# Minibinder substitutions against ribosomal protein uL22

The target is large ribosomal subunit protein uL22 from unclassified Spirochaetota.

Target sequence: MEAKAIGKYFRISAMKLRKVINLIREMSVSDALAILKVMPNKGARIAFKVIHSARANFKDVNREVSADGLVIKSICADEAPVLKRFLPRARGRADMMRKQNAHLTVVVALPAPEEKK

Starting binder: NEEIERRYRRRFERLPRIRDFYLDEFARKMERYARELDESEDEEEIERASRKEERLARKFRIVMRRIRERYREEKEEELRRAEEEEEEEEHQ

Modelled complex:
Amino acid sequence: MEAKAIGKYFRISAMKLRKVINLIREMSVSDALAILKVMPNKGARIAFKVIHSARANFKDVNREVSADGLVIKSICADEAPVLKRFLPRARGRADMMRKQNAHLTVVVALPAPEEKK
Amino acid sequence: NEEIERRYRRRFERLPRIRDFYLDEFARKMERYARELDESEDEEEIERASRKEERLARKFRIVMRRIRERYREEKEEELRRAEEEEEEEEHQ
């Protein structure tokens, strides 16, 4: 099944990140990376980075297996905790609420070729 | 039959080049909507841009699916004809 990559504390709302990753959900990794590479969204750059890392992790563990058939098995964005140590006065508080961070988890796998003869 | 399989394997291996060709047009059409999604804080604008991005992504997937299906249909037809020719030779 698989390799995973997690990116944490990207400076983007989880909602906007989800709008981007929904476009490439369940695509092949090759197609997803190609689409994300041409999209100017901040979320596309983030998703590209984490998906690319998941593919690299797969290749590191499965060196004898081609990564060409990888698909995105799971891709989820979660809200990250707000950074409480900074502080800023009133203006900074509004900026912190709007600039929530997100975590992105990607699992890639080869399709399961269940052959029934 | 193995020659047919090898030829079509090579055609399928070239699909990423065709994909990238269609991605140029996709990227141009996507640019405005992607920027709106990033820069807007209005949920209606974000949703509208997202739906337009989804439409473009769906069109791209349909194009790629049609190309793949055409290649598969051509391969299956060639394999069928090759099998028919072998059966005719056995009855000579």

All structures and outcomes here are computed predictions, not laboratory measurements.

## A27M

Binder A27, in helix 1, lay against target V38. Replacing it with methionine left computed binding about the same, and the starting design remained the reference. The longer side chain still met V38, but the pose shifted: binder F26 and F60 gained contact with that valine, while binder R19 lost target S30 and its packing on D31. These changes may have cancelled out.

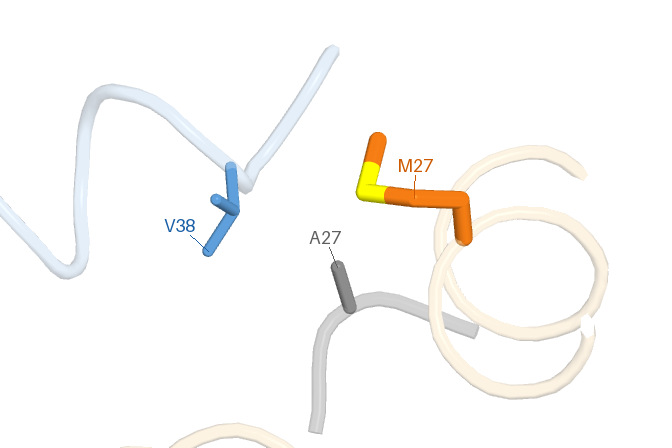
Binder A27M beside target V38, with the old side chain gray, the new one orange and target residues blue. Only one of the repeated predictions is pictured each time, with dashes for its possible hydrogen bonds; a bond that most other predictions lack is treated as absent in the text.

## F60N

Binder F60, in helix 2, only grazed target I35. Asparagine here was strongly disfavored by the calculation, and no reliable pose emerged. So slight a contact hardly explains this, although a small polar amide would be a poor substitute for a ring beside a hydrophobic surface.

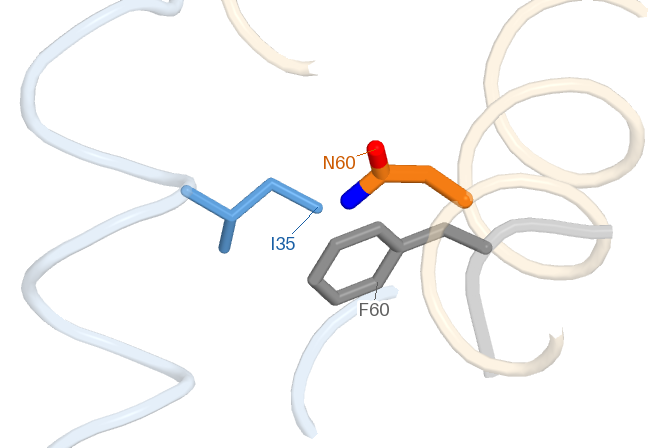
Binder F60N with target I35.

## R19H

From helix 1, binder R19 formed a salt bridge with target D31, hydrogen-bonded to the side chain and backbone of S30, and rested on D31 and A34. The histidine variant was expected to be a weaker binder. H19 kept no lasting contact, and in the shifted pose binder L23 left target A34 and I35. Shorter and mostly uncharged, histidine probably could not replace arginine's reach and charge.

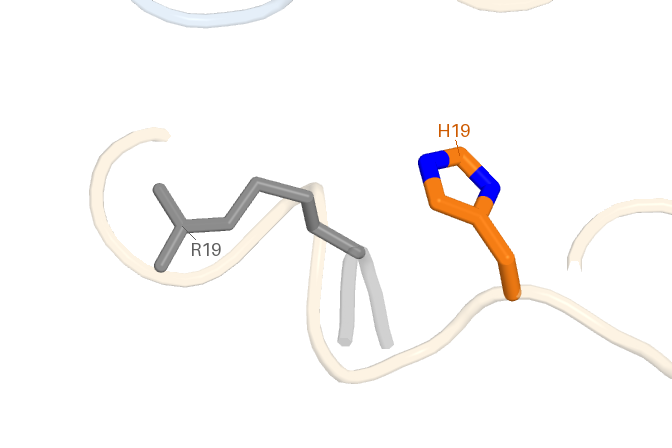
Binder R19H, with the old binder superimposed on the new pose.

## L37V

Binder L37, in helix 1, leaned on target K16 and K19 and hydrogen-bonded to K16 through its backbone. Valine was computed to be roughly neutral and was not kept. It merely brushed target K16, K19 and N41, suggesting that leucine's packing on the lysines contributed little.

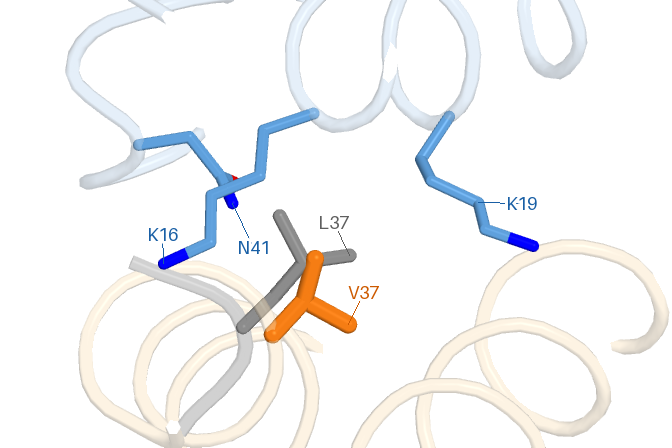
Binder L37V with target K16, K19 and N41.

## R19H and D38E

This variant combined histidine at binder R19, the partner of target S30 and D31, with glutamate at D38 in helix 1. D38 had touched target N41 and hydrogen-bonded to the K42 backbone, while its own backbone bonded to K16. Computed binding went down sharply, and the complex could not be placed with confidence. The loss exceeded that of R19H alone, which suggests that lengthening the acid did further harm.

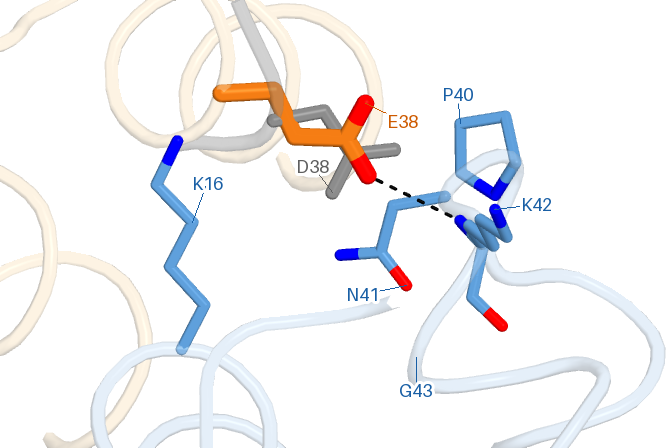
Binder D38E with target K16, P40, N41, K42 and G43.

## A34S and S50I

Binder A34, in helix 1, sat on target P40 and made a backbone hydrogen bond to N41, while S50 in helix 2 touched target K19. The two substitutions were predicted to stabilize the complex, and this variant became the reference.

S34 lay against both P40 and N41 and hydrogen-bonded to N41, and I50 spanned target K19, V20 and L23. Binder M30 also gained target I35 and V38, and F60 gained target M27, though binder A27 and L37 lost some packing. A small hydroxyl plausibly suits the polar loop, and a branched hydrocarbon the nonpolar helix face, but neither substitution was tested alone.

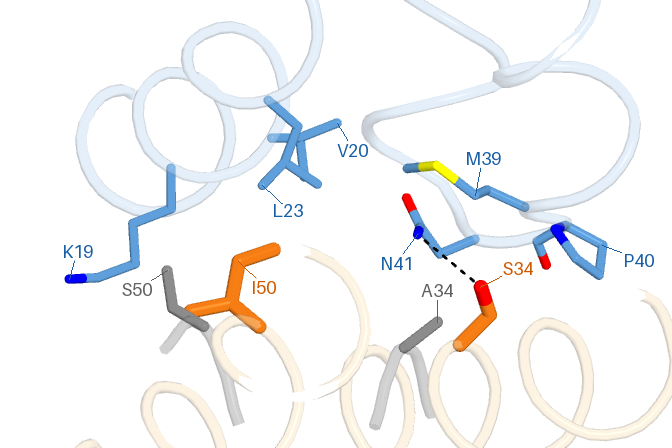
Binder A34S and S50I with target K19, V20, L23, M39, P40 and N41.

## A57S and R72K

Both positions lie in binder helix 2, where A57 lightly touched target L23, M27 and I35, and R72 had no persistent partner. The pair was computed to be highly unfavorable. S57 hydrogen-bonded to the backbone of target L23, and K72 stayed off the interface. Placing a hydroxyl among hydrophobic side chains may have cost more than the bond returned, though R72K could share the blame.

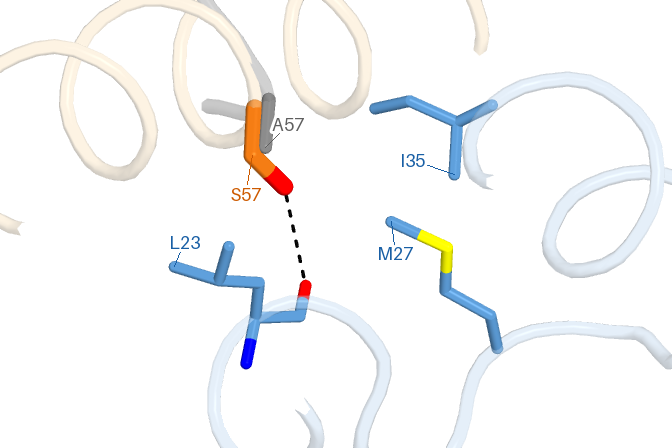
Binder A57S with target L23, M27 and I35.

## E31L and E54V

Binder E31 in helix 1 rested on target P40, and E54 in helix 2 on target L23. With both acids made hydrophobic, the design was expected to be a much weaker binder. L31 kept P40, and V54 reached target L23, I35 and M39, but the pose moved and binder R19 lost its hydrogen bonds to target S30 and its packing on D31. The extra nonpolar contact may have come at the expense of that polar anchor.

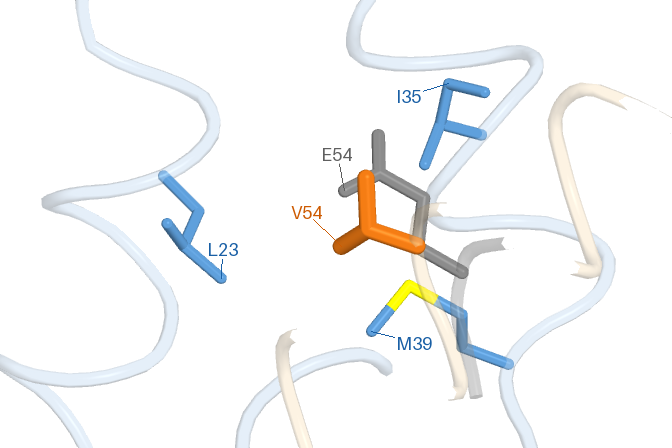
Binder E54V with target L23, I35 and M39, the old binder superimposed on the new pose.

## R19H and A27M

These substitutions were combined on the current reference, where binder R19 held target S30 and D31, and A27 just reached target V38. The calculation heavily disfavored the variant. Neither new residue kept a stable contact, and as the pose shifted binder L23 came away from target A34, I35 and V38. This resembled R19H alone, so losing the arginine was probably a major cause.

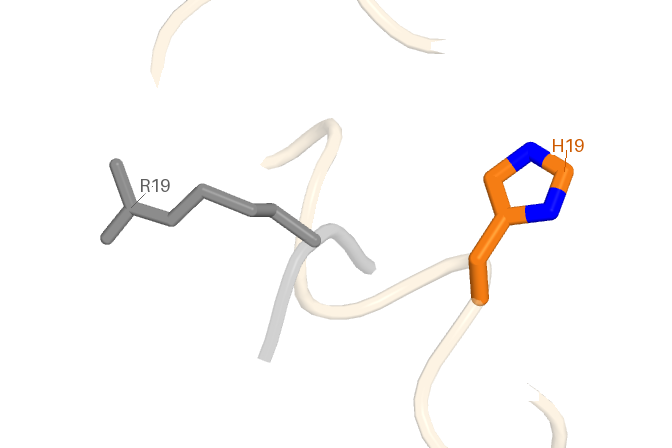
Binder R19H, with the old binder overlaid on the new pose.

## A27G and E47R

Binder A27 had only a glancing contact with target V38, whereas E47 in helix 2 formed a salt bridge with target K19. Together the substitutions were predicted to destabilize the complex severely, and no dependable pose was found. Arginine would face the lysine with a like charge, and glycine tends to loosen helices, so either could be responsible.

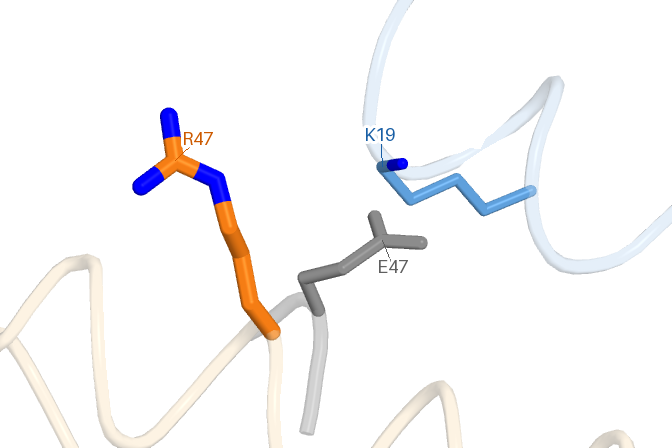
Binder E47R with target K19.

## E47Q and R68K

Both residues formed salt bridges from binder helix 2, E47 with target K19 and R68 with target D31. Computed binding fell steeply, leaving the pose uncertain. Glutamine removes the charge facing K19, while lysine keeps its charge but lacks arginine's broad hydrogen-bonding head. Both pairings may have suffered, and their effects could not be separated.

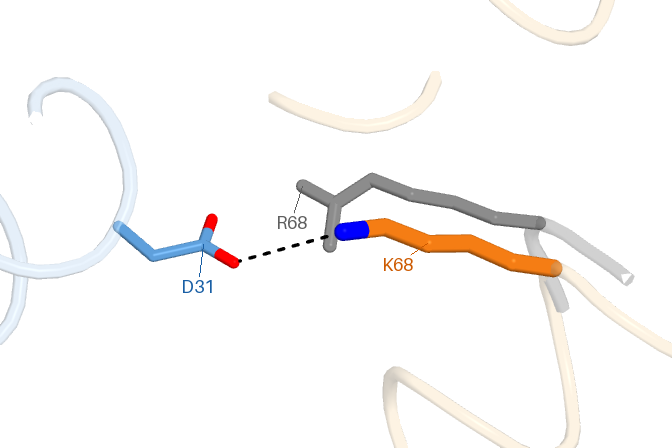
Binder R68K with target D31.

## F60V and R61K

In this reference, binder F60 covered target M27, D31 and I35. Its helix 2 neighbor R61 lay along target M27 and hydrogen-bonded to the backbone of target L23. The double substitution was computed to be very unfavorable and gave no trustworthy pose. Valine would cover less surface than the ring, and lysine might miss the backbone bond.

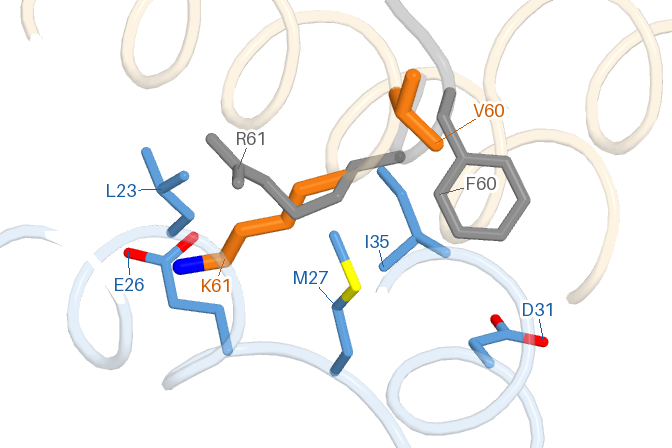
Binder F60V and R61K with target L23, E26, M27, D31 and I35, the variant overlaid on the earlier design's pose.

## R61K

Here only binder R61 changed, the residue that touched target M27 and bonded to the target L23 backbone. The variant was expected to be a far weaker binder. K61 still lay on M27 but lacked the hydrogen bond, and binder L37 lost its backbone bond to target K16. Positive charge was apparently not enough without arginine's guanidinium group.

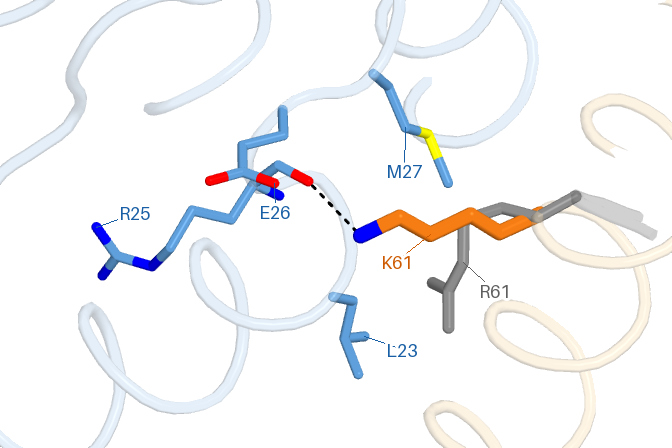
Binder R61K with target L23, R25, E26 and M27.

## D38E

Binder D38 sat against target N41 and hydrogen-bonded to the K42 backbone. Glutamate alone was predicted to destabilize the complex greatly, with no well-defined pose. Since the charge was unchanged, the added methylene probably carried the carboxylate beyond its backbone partner.

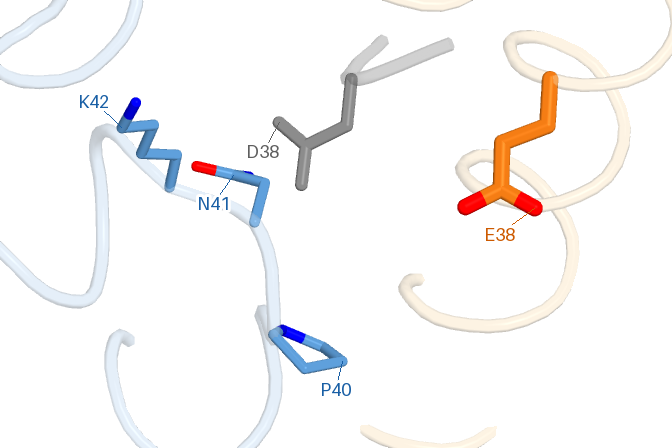
Binder D38E with target P40, N41 and K42, the variant overlaid on the earlier design's pose.

## R19Q

Glutamine replaced binder R19, which had engaged target S30, D31 and A34. Computed binding went down by a wide margin. Q19 found no lasting partner and the pose shifted, taking binder L23 off target A34 and I35. As with histidine, hydrogen-bonding ability seemed insufficient without arginine's length and charge.

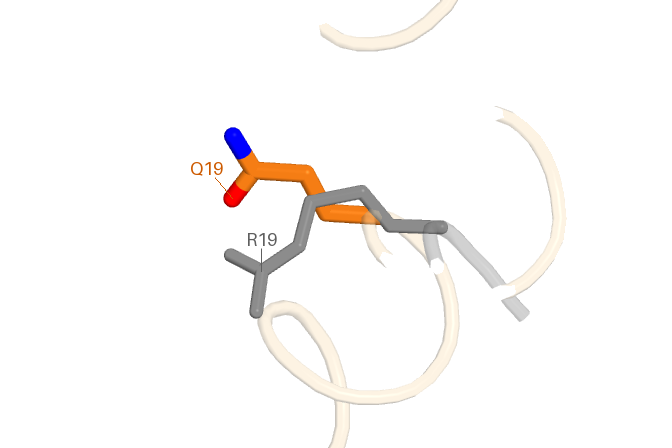
Binder R19Q, with the old binder superimposed on the new pose.

## R48E

Binder R48, in helix 2, had no regular contact with the target. Reversing its charge was strongly disfavored by the calculation, and no convincing pose remained. The contacts do not explain this, though another acid in a glutamate-rich stretch might have unsettled the binder's helix.

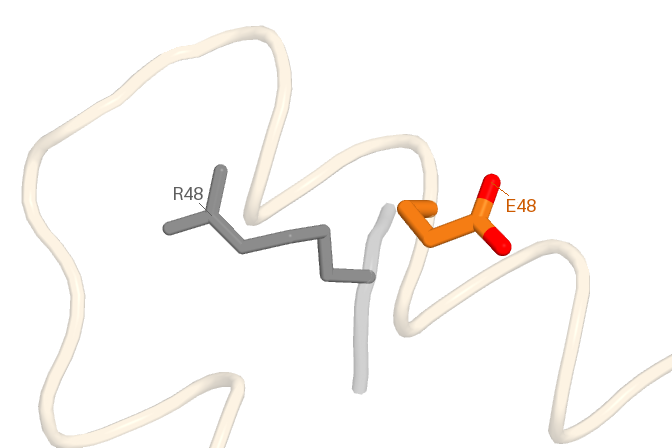
Close-up of binder R48E.

## D38E and R61K

This variant altered binder D38 and R61, whose side chains hydrogen-bonded to the target backbone at K42 and L23, respectively. It was computed to be highly unfavorable and lacked a reliable pose. Each substitution had been very costly alone, and neither compensated for the other.

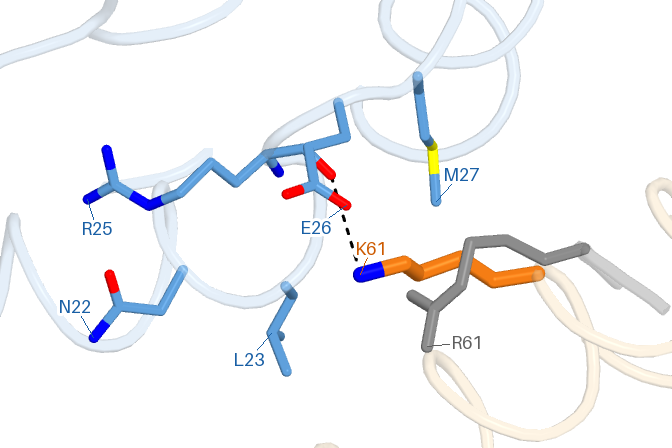
Binder R61K with target N22, L23, R25, E26 and M27.

## F21K

Binder F21, in helix 1, made no sustained contact with the target. Lysine here was favored by the calculation, and the variant became the reference. K21 did not engage the target either, so contacts do not account for the gain. A charged side chain may simply suit a position away from the interface better than an aromatic ring.

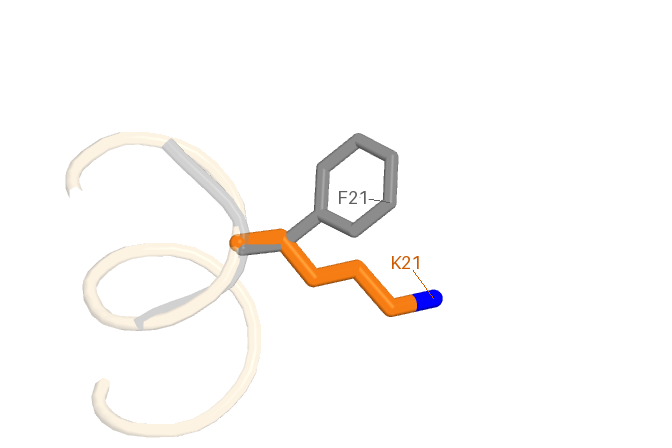
Close-up of binder F21K.

## K75R

Binder K75, in helix 2, also had no consistent target partner. Arginine was predicted to destabilize the complex substantially and was not kept. R75 likewise stayed clear of the target, and the contacts offer no explanation.

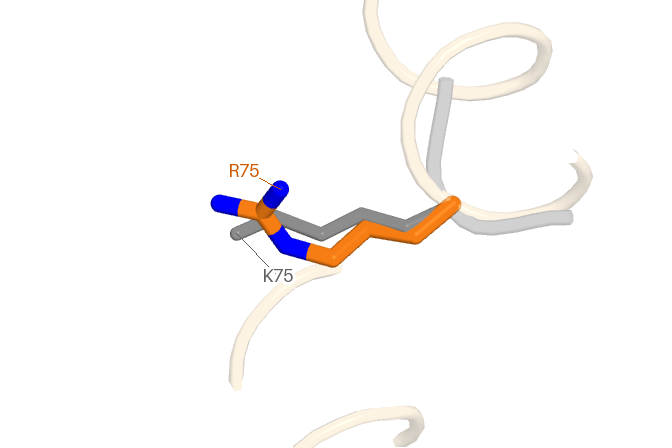
Binder K75R, with the old binder overlaid on the new pose.

## The resulting design

The best design carried F21K, A34S and S50I. It was expected to be a much stronger binder than the starting design, and its interface was modelled with confidence.

Final binder: NEEIERRYRRRFERLPRIRDKYLDEFARKMERYSRELDESEDEEEIERAIRKEERLARKFRIVMRRIRERYREEKEEELRRAEEEEEEEEHQ

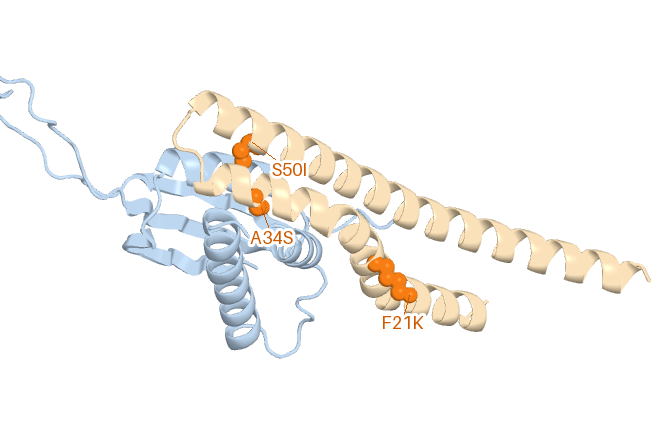
The final complex, with the target pale blue, the binder pale orange and side chains that differ from the start as orange spheres.

## What the predictions favor on uL22

The predictions favor a hydrophobic center surrounded by closely fitted polar groups. Binder L23, A27, M30 and F60 covered the target helix bearing A34, I35 and V38, with F60 also reaching target M27. The large ring at position 60 and the small alanine at 57 appear worth keeping. Isoleucine at binder position 50, over target K19 and V20, and serine at 34, against target P40 and N41, were favored as a pair.

Among polar binder positions, the clearest preferences were arginine at 19 for target S30 and D31, aspartate at 38 for the target K42 backbone, and arginine at 61 for the target L23 backbone. The salt bridges from binder E47 to target K19 and from binder R68 to target D31 also seem useful, although they were changed only in combinations.

The calculations argue against swaps at these anchors, even ones that preserve charge, and against added hydrophobic contact that displaces binder R19. Binder positions 27 and 37 tolerated methionine and valine in the starting design. Positions off the interface still need care: lysine was favored at 21, whereas R48E and K75R were strongly disfavored.